The target is a WH2 domain-containing protein from Actinomycetes.

Target sequence: MAYPDVVALLRTYLLPIVDPVEVVSRVPLPRPDQLVQIRRVGGTELRPVRDQPRVDVFCWAATDPAAWTLADLVRRSVHALAGTVLLGPTVYRVDETLGPRSLDDPPTGTPRVWMTFSVSVRADDAIAR

Starting binder sequence: QPPDFETADDFFDALDELIKKYGPNGDYKERFDELLDDIDSPNFDWEELNEKFRRLAEELERQ

The predicted pose of the binder on its target:
């Protein structure tokens, strides 16, 4: 694979920051009271030698204030990646393509804050070979 | 003496080294963003980009 698995890298990065909140791609059953969910929802290659994945982040909590507190921590932590090396690849930019907003889970009414990032990262096809 | 980049791989290899060395000091992020804006431009000029990179690298080395 020529491009890094940014979701896996973000999970590894965020896990100690949000501890003891779980960081997952798929919501577990039973769902914990607090949860950070990260899903890749697209992205474009940034020629040359980069990738720009787009990821959704959902911050779940038992109350609206708790969901927003968790979302603010995650938001600040993801933005701090810009201009750093993330467990191997360089992260060049982090852009919010959709800023944080409340989006309660419709089936349960559980508080949730949703945001979307575009993350520009180094990908090196020559090394992948 | 900074390299005269002819490929994106060489440019980003050198930029990654500057970011690794100086990037955690948030004071340079805007300067790195300017270089990224240039190479992302559809009509960027290697000569201009190399000159900007050279100046930034020299400034960082002098500190």
């Amino acid at each position: 694979m020529a491009y890094p698995d940014v979701v896996a890298l973000l999970r590894t990065y965020l896990l100690p920051i949000v501890d003891p909140v779980e960081v997952v791609s798929r919501v577990p059953l039973p769902r914990p009271d607090q949860l950070v969910q990260i899903r890749r929802v697209g992205g474009t290659e940034l020629r040359p030698v980069r990738d720009q994945p787009r990821v959704d982040v959902f911050c779940w909590a038992a109350t609206d204030p708790a969901a927003w507190t968790l979302a603010d921590l995650v938001r600040r932590s993801v933005h701090a990646l810009a201009g750093t090396v993330l467990l191997g690849p360089t992260v060049y930019r982090v852009d919010e393509t959709l800023g944080p907003r409340s989006l309660d889970d419709p089936p349960t009414g559980t508080p949730r804050v949703w945001m979307t990032f575009s993350v520009s990262v180094r990908a090196d096809d020559a090394i992948a070979r | 003496q900074p390299p005269d980049f002819e490929t994106a791989d060489d440019f980003f290899d050198a930029l990654d080294e500057l970011i690794k060395k100086y990037g955690p000091n948030g004071d340079y992020k805007e300067r790195f963003d300017e270089l990224l804006d240039d190479i992302d431009s559809p009509n960027f000029d290697w000569e201009e980009l190399n000159e900007k990179f050279r100046r930034l690298a020299e400034e960082l080395e002098r500190q």

The structures and binding effects described here, however plausible, are computed rather than measured.

Does D9R weaken the interaction between the binder and the target?

No, the predicted interaction tightens. In the binder's first helix, D9 forms a salt bridge with target R122. Arginine gives that up, but lies against target V49 and pairs with target D125, gains that appear to outweigh having a like charge near R122. This variant becomes the parent sequence, on which further mutations are made.

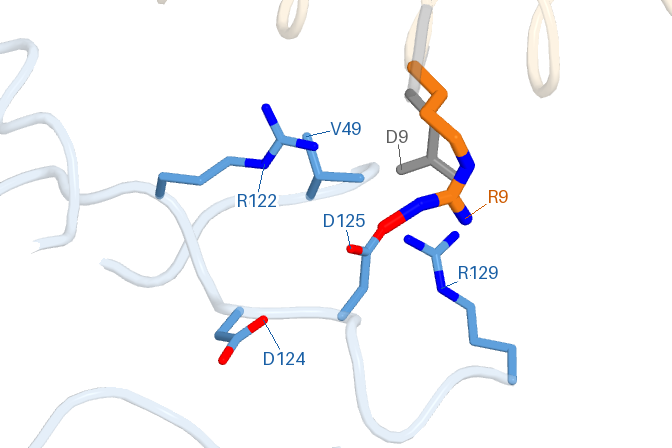
D9R, with the old side chain in gray, the new one in orange, and target V49, R122, D124, D125 and R129 in blue. In every panel, a dashed line is a polar contact in that particular model; the text follows the consensus of the predictions, so the two can differ.

Would K52A be a step backward for this binder?

No, the prediction is more like standing still. Position 52 is in the binder's third helix, where neither lysine nor alanine keeps up any contact with the target. The parent sequence stays as it is.

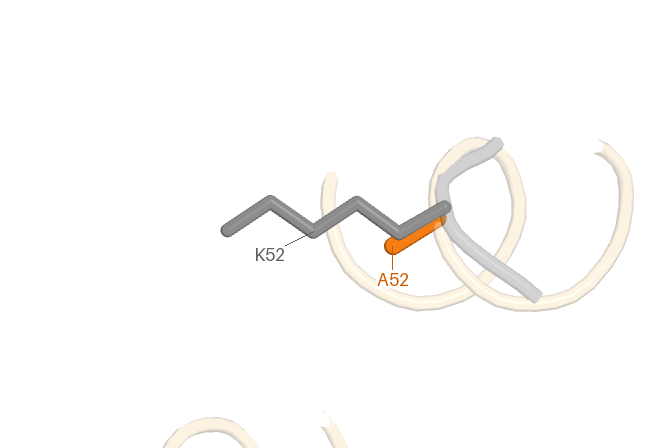
K52A, with no target residue near enough to be drawn.

Is I19Q likely to make the binder stickier toward the target?

No, it is predicted to be less sticky. I19, in the binder's first helix, rests against target G83, T84, T90 and Y92. Glutamine keeps only G83 and T90, and its polar amide probably suits this patch less well than a hydrocarbon side chain does. I19 stays.

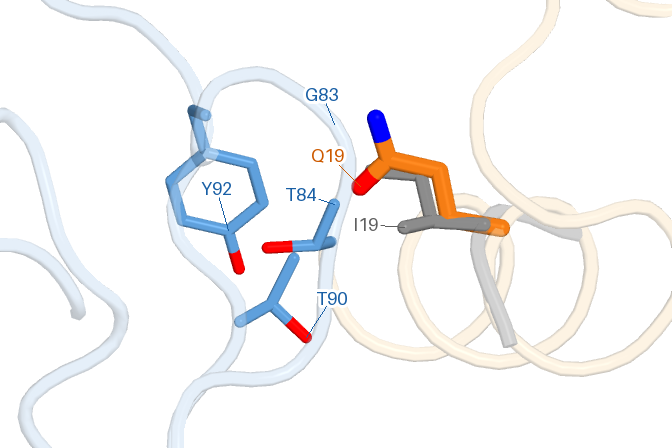
I19Q beside target G83, T84, T90 and Y92.

Is there any binding benefit from F12I?

None, it is a predicted liability. The ring of F12, in the binder's first helix, sits against target V49, R50 and Y92. Isoleucine reaches these and target P48 too, but binder L15 loses touch with Y92. The shape of the fit may matter more than how many neighbors it involves, and F12 is retained.

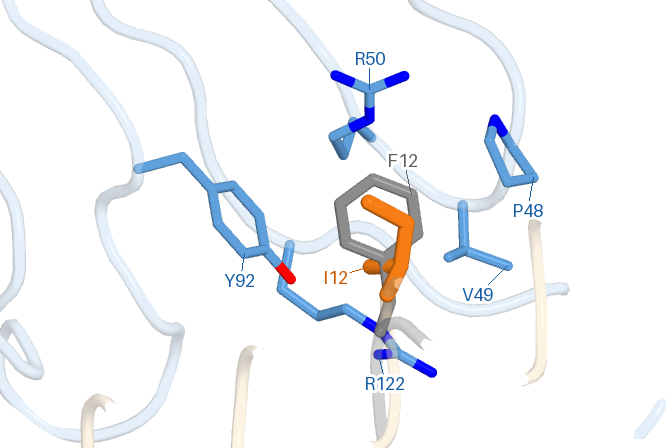
F12I among target P48, V49, R50, Y92 and R122.

Would ordering F12T give me a better binder than I have now?

No, the expected result is a worse binder. Threonine still meets target V49 and Y92, and trades R50 for R122, while binder K20 settles against target V85. A small polar side chain presumably cannot replace the ring's broad nonpolar face. The mutation is dropped.

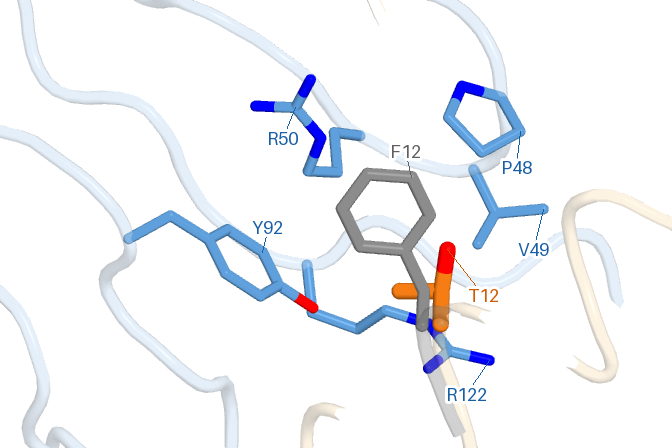
F12T with target P48, V49, R50, Y92 and R122.

Should R9K, I19N, D33Y and L36W go into the affinity-maturation round together?

No, they severely undermine predicted binding. In the parent sequence, R9 and I19 engage the target from the first helix, while in the second, D33 pairs with target R93 and L36 leans on target Y92 and R93. The variant cannot be placed reliably on the target, so its contacts cannot show which mutation is responsible. None is kept.

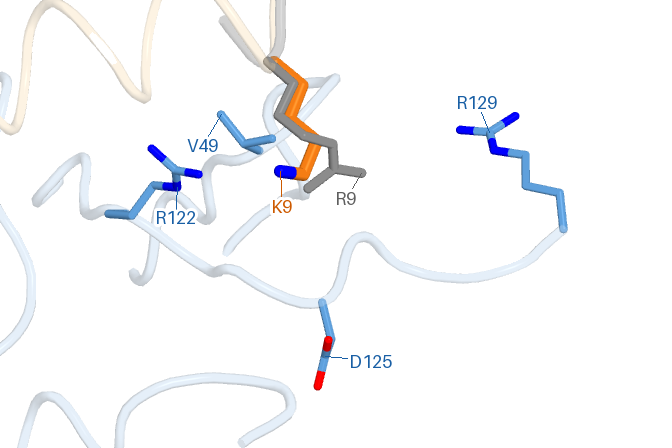
R9K near target V49, R122, D125 and R129.

Does K29F weaken the interaction with the target?

No, the modelled interaction is essentially unaffected. Lysine and phenylalanine both touch target A82 from the binder's second helix, so the ring seems to add little. Binder D33 gains a backbone hydrogen bond with target R93, to no evident advantage. The parent sequence keeps K29.

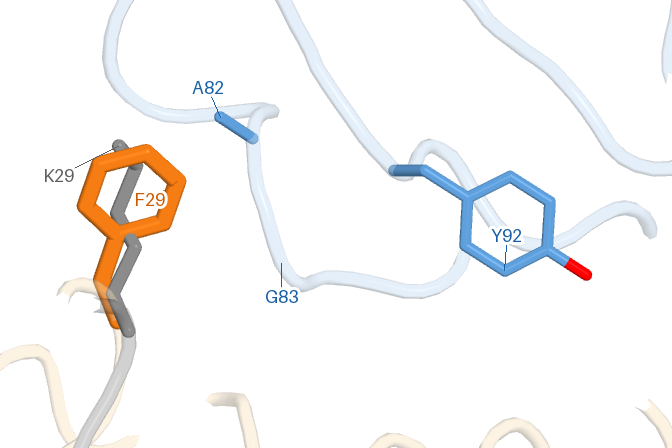
K29F beside target A82, G83 and Y92.

Would F12Q be a step backward?

Yes, predicted binding worsens sharply. Glutamine stays against target V49 and R50, but offers target Y92 a hydrogen bond in place of the ring's nonpolar contact. That looks like a poor trade, even with binder L36 now reaching target R50. F12 remains.

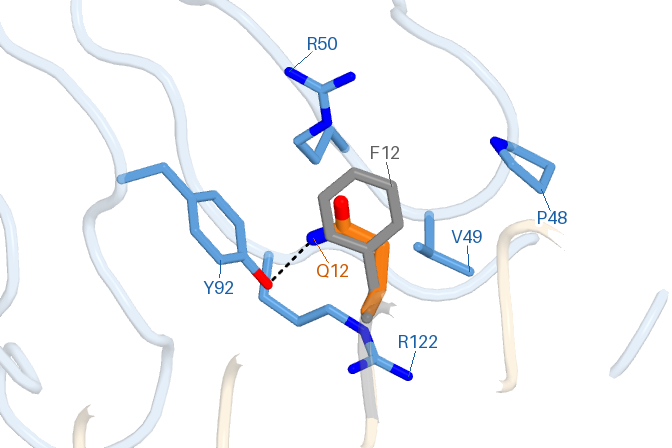
F12Q among target P48, V49, R50, Y92 and R122.

Are F5L, D16N, I19F and L36M together likely to make the binder stickier?

No, it is predicted to be far less sticky. Binder L5, in a loop, gains contact with target P48. However, N16 in the binder's first helix loses the aspartate's salt bridge to target R122, although it keeps the hydrogen bonds to target T90 and Y92. Binder F19 loses target T84, and binder M36 loses target R93. The missing charge is a plausible cause, but its effect cannot be separated from the rest. The set is discarded.

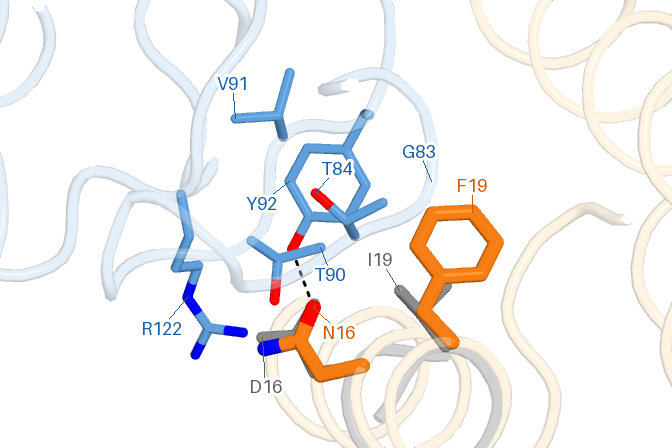
I19F and D16N with target G83, T84, T90, V91, Y92 and R122.

Is there any binding benefit from I19L?

Neither benefit nor harm is predicted. Leucine keeps only target G83 from the patch that isoleucine covers, so the contacts alone do not explain the tie. Since glutamine fares worse here, nonpolar character may count for more than exact fit. The parent sequence keeps I19.

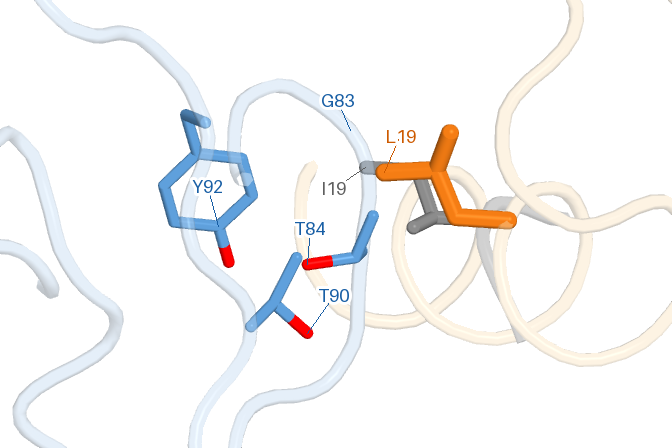
I19L beside target G83, T84, T90 and Y92.

Would ordering F12G give me a better binder?

No, a worse one is predicted. Glycine makes a backbone hydrogen bond with target R122 but has no side chain to lay against V49, R50 and Y92. Binder L15 also loses target Y92, and binder I19 loses target T84, which suggests that the ring helps seat the whole helix. A new salt bridge from binder D37 to target R50 does not appear to compensate, and the variant is set aside.

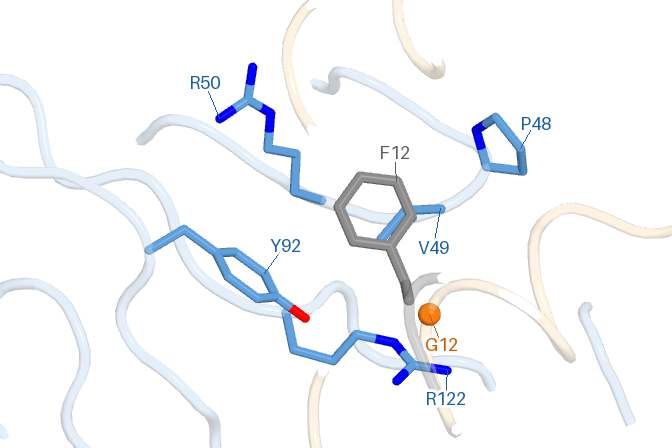
F12G with target P48, V49, R50, Y92 and R122.

Should the combination of R9L, D16N, D33L and D40F go into the affinity-maturation round?

No, it is predicted to undermine binding badly. Each mutation removes a charge that forms a salt bridge in the parent sequence: binder R9 with target D125, D16 with target R122, D33 with target R93, and D40 with target R50. Losing them all may be too much, but no trustworthy bound arrangement emerges to check that against. The parent sequence is unchanged.

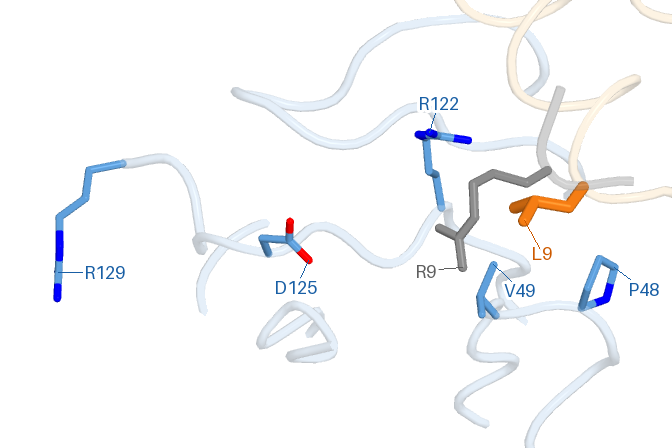
R9L near target P48, V49, R122, D125 and R129.

Does A8H weaken the interaction between the binder and the target?

No, the computed interaction tightens. Both residues touch target P48 from the binder's first helix, so no new partner accounts for the gain. The histidine ring may simply cover more of the proline than a methyl group can. A8H joins the parent sequence.

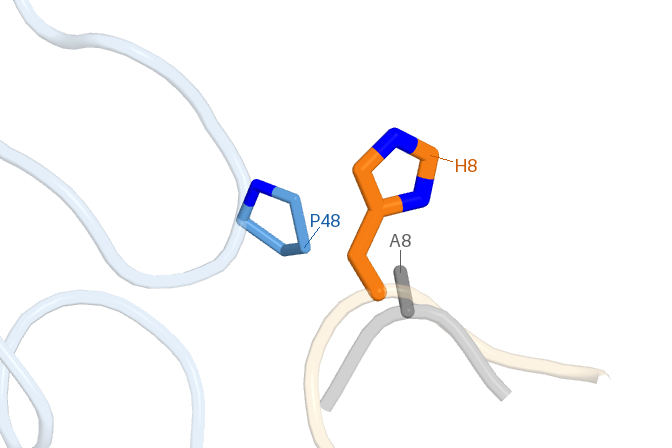
A8H beside target P48.

Would R55E be a step backward for this binder?

No, predicted binding stands about where it was. Neither residue holds a contact with the target from this third-helix position. Elsewhere, binder P24 meets target T84 and binder D33 loses its salt bridge to target R93, with no clear net effect. R55E is not carried forward.

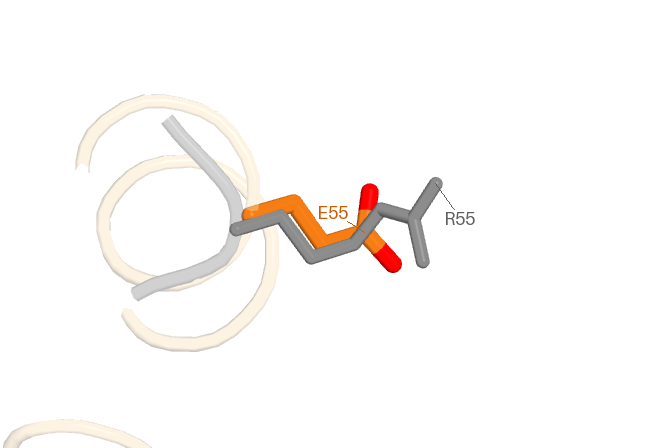
R55E, with no target residue close enough to appear.

Is K20A likely to make the binder stickier toward the target?

No, predicted stickiness is about the same. Lysine and alanine both just graze target V85 from the binder's first helix, so the long charged side chain seems to contribute little. The mutation is not adopted from this variant.

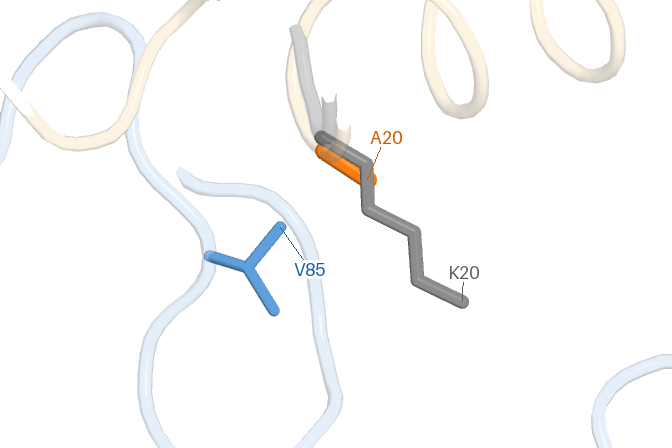
K20A near target V85.

Is there any binding benefit from combining P2I, A14G, K20A and D33A?

Yes, a predicted benefit. Binder positions 2, in a loop, and 14, in the first helix, have no lasting target contact before or after, and A20 still only brushes target V85. A33 gives up the salt bridge to target R93, which now pairs with binder D40 and forms a backbone hydrogen bond with binder L36. Binder K29 also gains a hydrogen bond to the backbone of target A80. The second helix may be settling more favorably, but no single mutation can take the credit, and K20A alone makes no clear difference. All four enter the parent sequence.

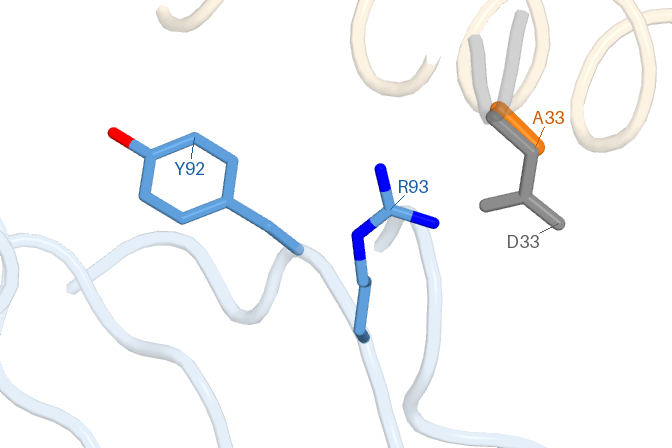
D33A beside target Y92 and R93.

Would ordering a variant with H8K, R9D, F12L and I19V give me a better binder than I have now?

No, a much worse binder is predicted. Binder K8 leaves target P48 and lies against the like-charged target R47. Binder D9 regains its salt bridge to target R122, but loses the one that R9 now makes with target D124 and sits near the acidic target D125. Binder L12 loses target R50, and binder V19 loses target T90. Charge repulsion and a looser fit could both contribute, and none of these mutations is kept.

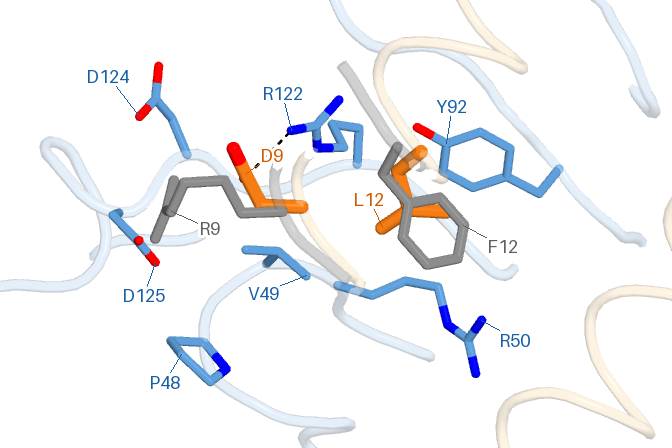
F12L and R9D with target P48, V49, R50, Y92, R122, D124 and D125.

Should L15Q go into the affinity-maturation round?

No, it is expected to undermine binding. L15, in the binder's first helix, lies against target Y92, whereas glutamine finds no stable partner on the target. Binder L36 also loses its backbone hydrogen bond with target R93. The tyrosine ring seems to prefer a nonpolar neighbor here, and L15 stays.

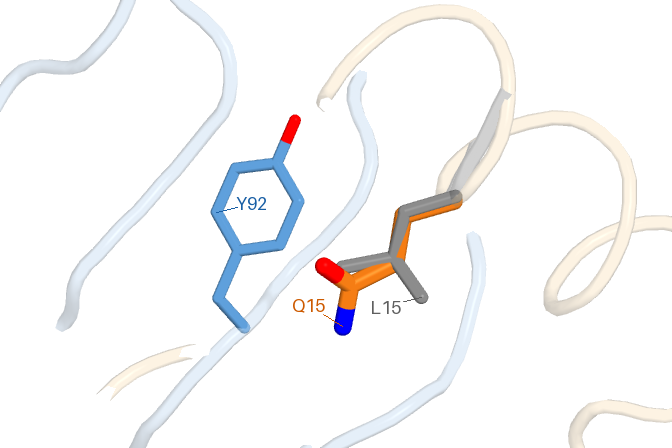
L15Q beside target Y92.

Does F12L on its own weaken the interaction?

Yes, it greatly weakens the predicted interaction. Leucine still touches target V49, R50 and Y92, but the backbone hydrogen bond with target R122 disappears, and binder L36 and D40 both let go of target R93. Being nonpolar is apparently not enough at this position, where the flat ring may help align both helices. This mutation could also explain much of the loss when it accompanies H8K, R9D and I19V. F12 is retained.

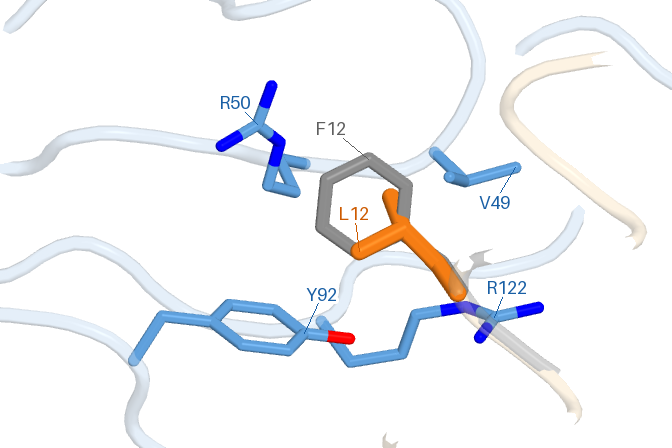
F12L among target V49, R50, Y92 and R122.

Which design comes out best overall?

It carries P2I, A8H, D9R, A14G, K20A and D33A. It is predicted to bind far better than the starting binder, and its interface is modelled with confidence.

Final binder sequence: QIPDFETHRDFFDGLDELIAKYGPNGDYKERFAELLDDIDSPNFDWEELNEKFRRLAEELERQ

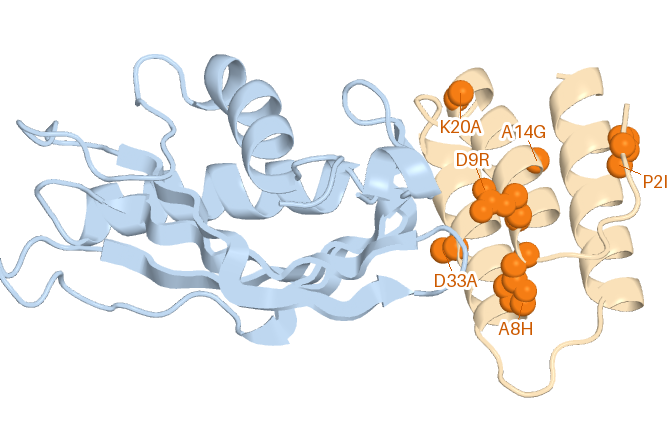
The whole final complex, with the target in pale blue, the binder in pale orange, and side chains that differ from the start as orange spheres.

What does this target want from a binder?

The predictions favor a nonpolar cluster around target Y92, supplied by binder F12, L15 and L36. Phenylalanine at binder position 12, which also covers target V49 and R50, is the clearest preference, since isoleucine, leucine, threonine, glutamine and glycine all do worse. Binder position 15 favors leucine over glutamine, and position 19 accepts isoleucine or leucine beside target G83. Earlier in that helix, histidine at 8 is favored over alanine against target P48, and arginine at 9 over aspartate near target V49, D124 and D125.

Around this cluster, the favored design meets the target's arginines with acidic side chains. Binder D13 and D16 pair with target R122, binder D37 with target R93, and binder D40 with target R50 and R93, while D16 also hydrogen bonds to target T90 and Y92. These aspartates, like L36, are never mutated alone, so their importance is inferred. Not every salt bridge is needed, as the best design does without that of binder D33.

The predictions offer little reward for the single mutations tried at binder positions 20, 29, 52 and 55. They argue against giving up the ring at 12, putting a polar amide at 15 or 19, and stripping several interface charges at once.